# Side-chain changes in a minibinder against a bacterial Trm112 family protein

Target, a bacterial Trm112 family protein (possibly one domain of it): MKPDPELLNLLCCPETHQAVRPAPPALLEQVNLQIASGTLKNRAGRVVKERLDDGLLRADGKLLYPLWQDIPVMLVNEAIPL

Starting minibinder, 74 residues: SSKALIAVLQQYFTGGLSEEEVAKFMHKYMKGMSKKEIKKELRKIRKDAEKIMDDPKEFRKFFEEVRDKFLKKQ

Predicted complex (target, then binder):
Amino acid sequence: MKPDPELLNLLCCPETHQAVRPAPPALLEQVNLQIASGTLKNRAGRVVKERLDDGLLRADGKLLYPLWQDIPVMLVNEAIPL
Amino acid sequence: SSKALIAVLQQYFTGGLSEEEVAKFMHKYMKGMSKKEIKKELRKIRKDAEKIMDDPKEFRKFFEEVRDKFLKKQ
């Protein structure tokens, strides 16, 4: 199901206030492979253990916010630096 | 939708949206509450949220509970 456009226009990175957009499927696939191999760390330096159902990519392409069970986690420390 | 409400509430508490922006969005969905009433509830919830901002599992659970409270007030 596609996200509500009004919602996407409201959401931003709380650190930089840049817009976020749904992550490309190819990016999610690569990120989820790294999660499965145990090699991906979030901004807090913790290994990400749960594969992403979806993601919100910051406009500069450098930070990925996870969605788990269609619930976004808009916390910078949980976001995935790219 | 209920996912949209959680995202907007998270933006309020992380500083991504102002109280006015959040109340305006919620007022469109919460026909039983005025914008003034919504802002009052957001301020109460912020005090509780400050205790859990560093725990992502508690953060998700907290906003699910807050969402459910607002949906019951419709």

The site is mostly loops. The target's helical Leu7 and Leu10 lead into Leu11, Cys12 and Pro14, while a second, largely hydrophobic stretch runs from Ile71 to Leu75. Its acidic residues include Glu6, Glu50 and Asp70.

All structures and binding effects here come from a prediction model, not from experiments. Each round changes the binder and is compared with the working design, the best one so far.

## Round 1: Ile6Tyr

Ile6 lies in binder helix 1, and its contacts are unknown because the starting design cannot be placed reliably on the target. With tyrosine, predicted binding is essentially unchanged. The larger ring leaves the placement uncertain, and Ile6 stays.

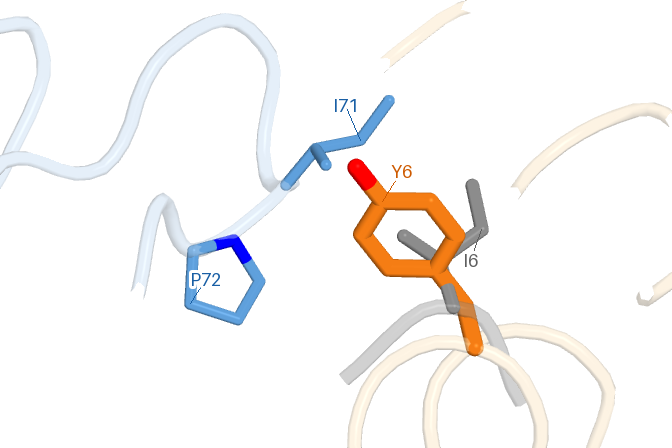
Ile6Tyr, with the old side chain in gray, the new one in orange, and target Ile71 and Pro72 in blue. Throughout, dashed lines are the polar contacts of just the one model drawn; the text follows the consensus of the predictions, so the two can differ.

## Round 2: Thr14His

Histidine replaces Thr14, a small polar residue in helix 1 with no assignable partner at this stage. The variant is predicted to bind worse and is dropped. It has no dependable pose either, so a shortage of room for the ring is only a guess.

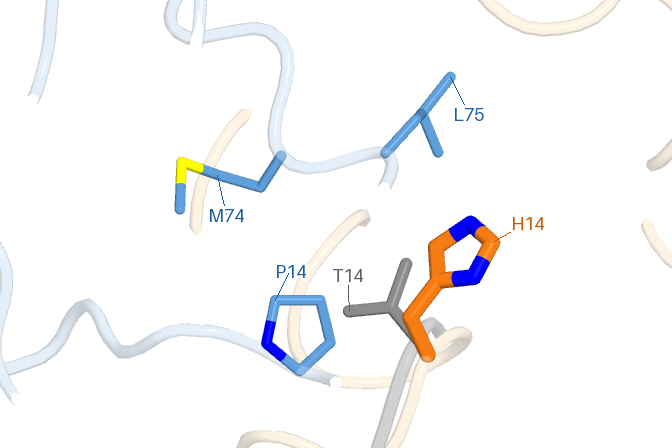
Thr14His beside target Pro14, Met74 and Leu75.

## Round 3: Ala4Trp/Leu17Val/Pro56Phe

These changes put aromatic rings in helices 1 and 4 and shorten a loop leucine, all at positions with undetermined contacts. Predicted binding stays about level, and none is kept. The complex remains unresolved, and opposing effects could be hidden within the set.

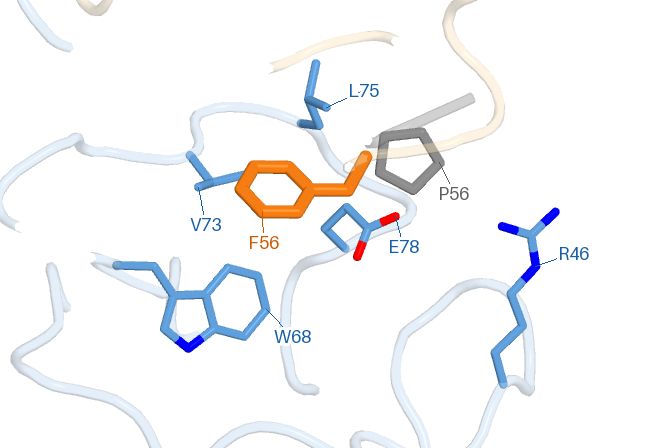
Pro56Phe with target Arg46, Trp68, Val73, Leu75 and Glu78.

## Round 4: Phe59Leu

Phe59 in helix 4, whose partners are likewise unknown, becomes a smaller hydrophobic residue. The design is predicted to bind about as well. No trustworthy interface emerges to explain this, and phenylalanine remains.

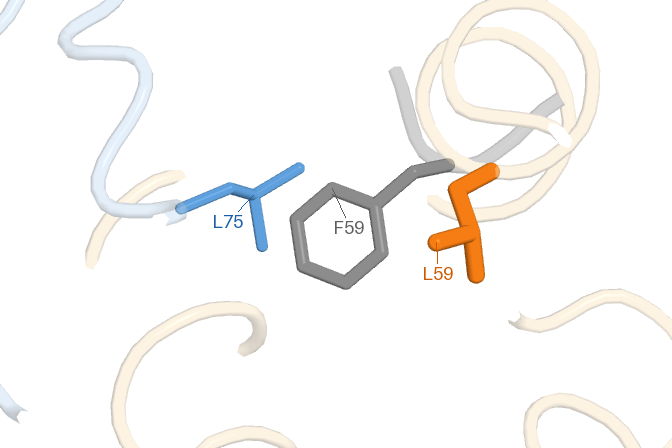
Phe59Leu next to target Leu75.

## Round 5: Gln11Trp

Gln11 in helix 1, with no contacts established, trades its flexible amide for a bulky indole. Predicted binding is reduced, so glutamine stays. Size may be the problem, though the placement is too uncertain to show it.

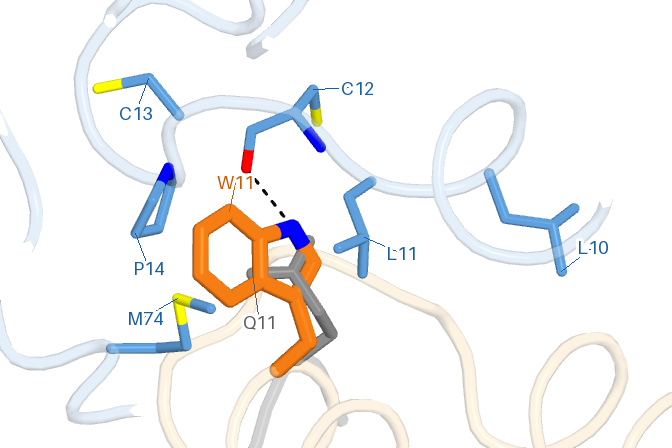
Gln11Trp near target Leu11, Cys12, Pro14 and Met74.

## Round 6: Arg60Gln

This change removes a positive charge from helix 4, at a position with no defined partner so far. It makes little difference to predicted binding, and Arg60 is retained. With neither version docked convincingly, the result says little about the charge.

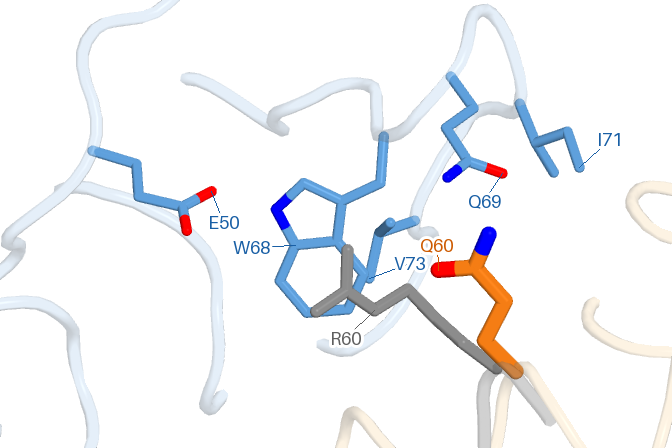
Arg60Gln with target Glu50, Trp68 and Val73.

## Round 7: Gln11His

Gln11, its contacts still unassigned, now becomes histidine. Predicted binding is about the same, and the change is set aside. The pose stays unsettled, but this smaller, polar ring may be easier to accommodate than tryptophan.

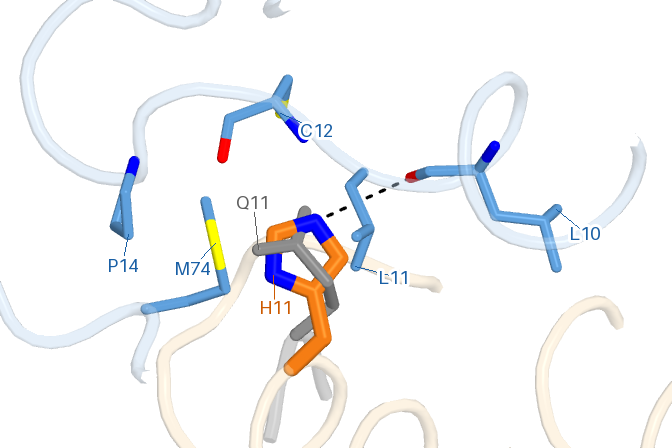
Gln11His near target Leu10, Leu11, Cys12 and Met74.

## Round 8: Gly15Ala

Gly15 in helix 1, also without known partners, gains a methyl group. The variant is predicted to bind better and becomes the working design.

The binder now has a credible pose, with Ala15 resting against target Pro14. Alanine favors a helix more than glycine does and offers a small nonpolar surface to the proline ring. Either effect could account for the gain.

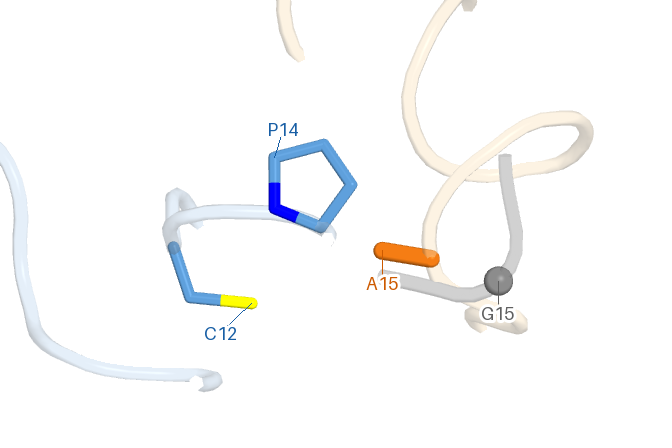
Gly15Ala beside target Cys12 and Pro14.

## Round 9: Phe25Ala

Phe25 in helix 2 lies against target Glu6, Leu7 and Leu10. Cutting it back to alanine improves predicted binding, and the change is carried forward.

Ala25 only grazes the two target leucines, but binder Ala7 and Gln11 now reach target Met74. Perhaps the ring holds helix 1 away from a better seat, in which case losing local packing helps the interface as a whole.

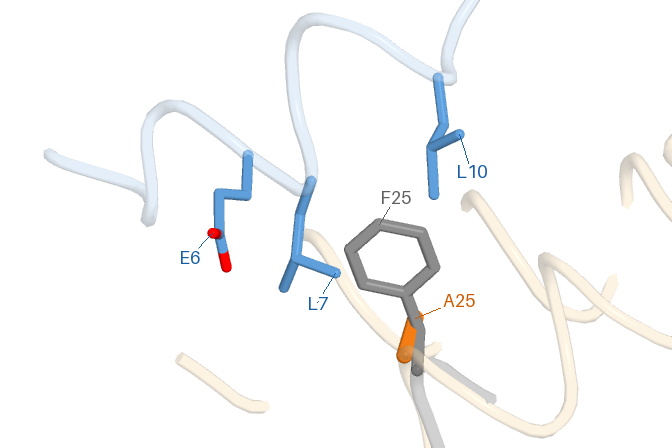
Phe25Ala with target Glu6, Leu7 and Leu10.

## Round 10: Gln11Tyr

In the working design, Gln11 touches target Leu11 and Met74 and hydrogen-bonds to the backbone of target Cys12. With tyrosine there, the design is predicted to bind far worse and is discarded.

The binder no longer settles into a reliable position. As with tryptophan, a large rigid ring probably fits poorly where an amide can approach the target backbone.

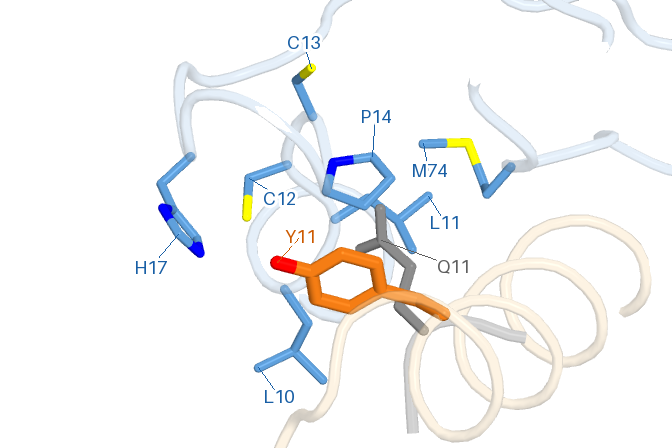
Gln11Tyr near target Leu11, Cys12, His17 and Met74.

## Round 11: Arg67Tyr

Arg67 in helix 4 leans on target Ile71 and hydrogen-bonds to the backbone of target Gln69. Tyrosine leaves predicted binding roughly unchanged, so arginine stays. The ring keeps the Ile71 contact without the hydrogen bond, suggesting that this bond adds little.

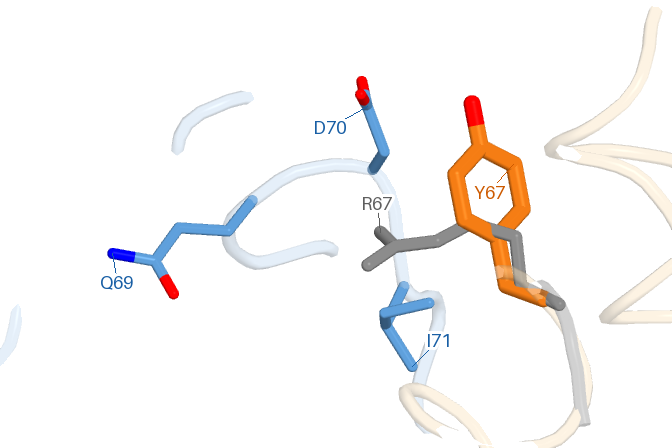
Arg67Tyr beside target Gln69, Asp70 and Ile71.

## Round 12: Gln11Asn/Phe13Val/Glu64Lys

Gln11 contacts target Leu11, Met74 and the Cys12 backbone. Phe13, also in helix 1, has no consistent target partner, and Glu64 in helix 4 touches target Ile71. Together, the changes greatly improve predicted binding, and all three enter the working design.

Asn11 keeps the contact with target Leu11 and the Cys12 hydrogen bond. Both it and binder Ala7 let go of target Met74, while binder Leu17 gains packing against target Leu10. Val13 still makes no lasting contact, and Lys64 still meets target Ile71.

The shorter amide may let helix 1 sit more snugly, and lysine may suit the site's acidic residues better than glutamate. No change is tested alone, so none can take the credit.

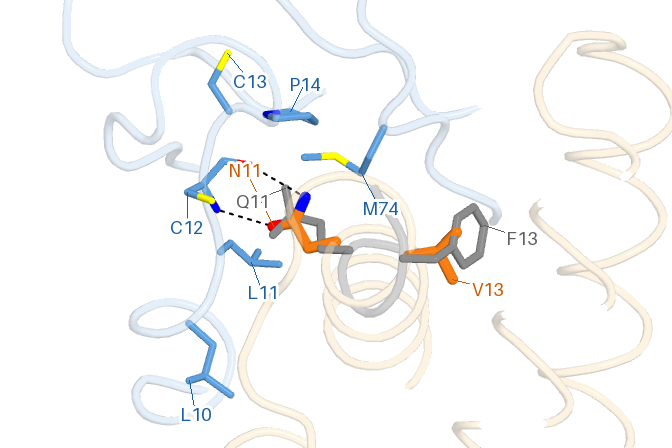
Gln11Asn/Phe13Val with target Leu10, Leu11, Cys12 and Met74.

## Round 13: Gln10Phe

Gln10 in helix 1 nestles against target Pro72 and Met74 and hydrogen-bonds to the backbone of each. Predicted binding is sharply reduced with phenylalanine, and Gln10 stays.

The ring spreads across target Ile71 through Leu75 but cannot make those bonds. Binder Phe59 also loses target Val73, while the binder's Ser1 backbone gains a hydrogen bond to target Asp4. Broader packing apparently cannot pay for covering polar backbone groups and removing their partner.

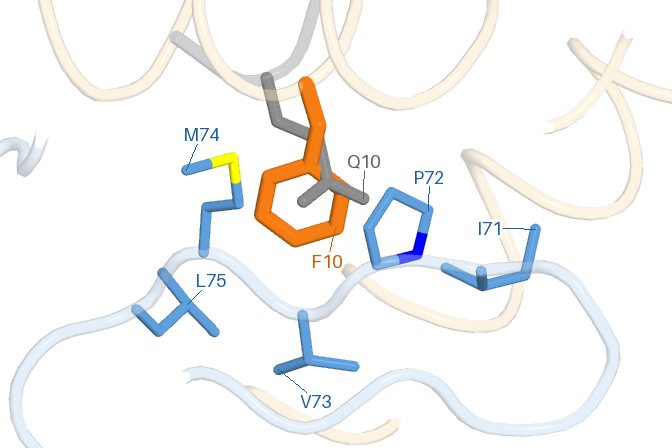
Gln10Phe along target Ile71, Pro72, Val73, Met74 and Leu75.

## Round 14: Lys3Asn/Thr14Pro/Arg67Met

Lys3 in helix 1 touches target Met1 and Leu67 and forms a salt bridge with Asp70. Thr14 meets target Pro14 and hydrogen-bonds to the Met74 backbone, while Arg67 rests on target Ile71. The combination is predicted to bind much worse and is rejected.

Asn3 keeps target Met1 and hydrogen-bonds to Asp70, but loses Leu67 and the salt bridge. The new proline still touches target Pro14, without the bond to Met74. Binder Met67 has no stable contact, and binder Phe59 loses target Val73. Proline is a plausible culprit, since it lacks threonine's hydroxyl and tends to distort helices, but its effect is not isolated.

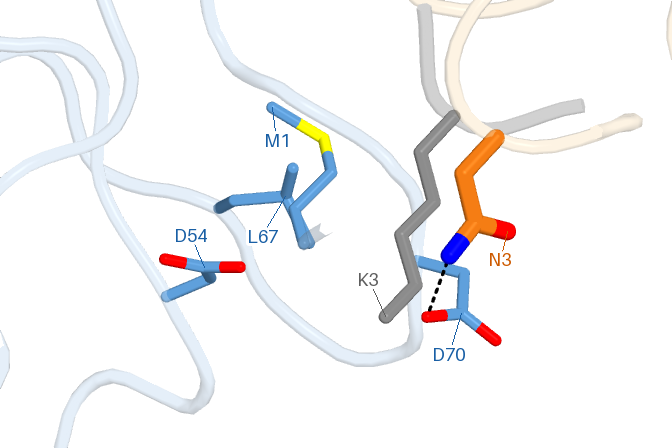
Lys3Asn with target Met1, Asp54, Leu67 and Asp70.

## Round 15: Lys3Met

Here Lys3 alone changes, at its contact with target Met1, Leu67 and Asp70. Predicted binding holds about steady, and lysine is kept.

Met3 touches only target Leu67, and binder Ser2 picks up a hydrogen bond to target Asp70. The salt bridge seems dispensable, possibly because the serine compensates.

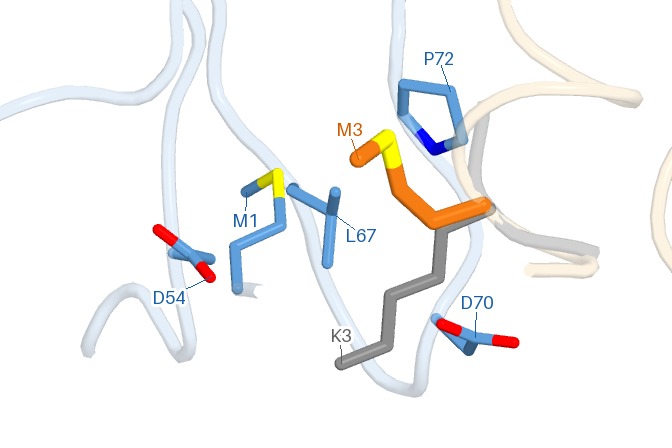
Lys3Met near target Met1, Leu67, Asp70 and Pro72.

## Round 16: Ser1Gln

Ser1, in the binder's N-terminal loop, only brushes target Lys2. The glutamine variant is predicted to bind worse, so serine remains. Gln1 hydrogen-bonds to the backbone of target Lys2 and Asp4 and lies against Pro3. These added contacts do not explain the loss.

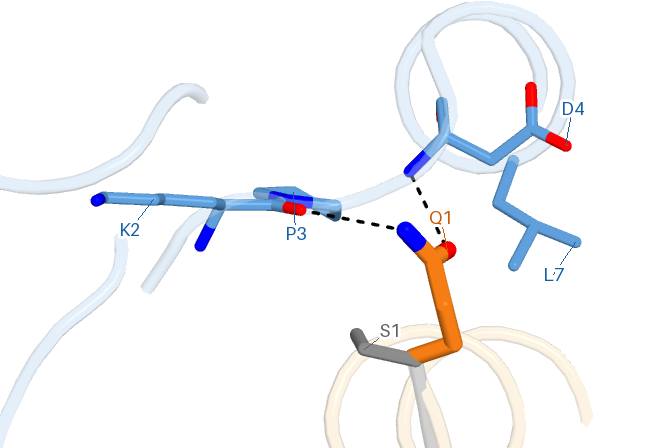
Ser1Gln beside target Lys2, Pro3, Asp4 and Leu7.

## The best design: Gln11Asn/Phe13Val/Gly15Ala/Phe25Ala/Glu64Lys

The working design from round 12 ranks highest. It has a confidently modelled interface and is predicted to bind far better than the start.

Its sequence: SSKALIAVLQNYVTAGLSEEEVAKAMHKYMKGMSKKEIKKELRKIRKDAEKIMDDPKEFRKFFKEVRDKFLKKQ

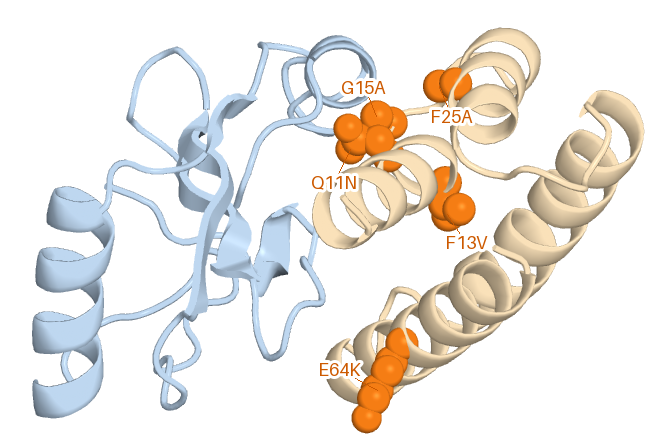
The whole final complex, with the target in pale blue, the binder in pale orange and the side chains that differ from the start as orange spheres.

## What this target wants from a binder

The predictions favor a helix that combines compact hydrophobic side chains with polar ones that reach the target backbone. Binder Ala4, Leu5, Ala7 and Val8, joined by loop residue Leu17, cover target Leu7, Leu10 and Leu11, while Ile6 meets target Pro72. Gln10 bonds to target Pro72 and Met74, Asn11 to target Cys12, and Thr14 to target Met74. Alanine is preferred over glycine at binder position 15 and over phenylalanine at 25.

Helix 4 adds further packing, with Phe59 on target Val73 and Leu75, Arg60 on target Trp68 and Val73, and the long side chains of Lys64 and Arg67 on target Ile71. Binder Lys3, Lys28 and Arg60 pair with target Asp70, Glu6 and Glu50, respectively. Charge is not required everywhere, as methionine at 3 and tyrosine at 67 are tolerated.

The predictions disfavor phenylalanine at binder position 10, tryptophan or tyrosine at 11, histidine and possibly proline at 14, and glutamine at 1. Above all, they favor keeping helix 1's hydrogen bonds to the target backbone over trading them for aromatic bulk.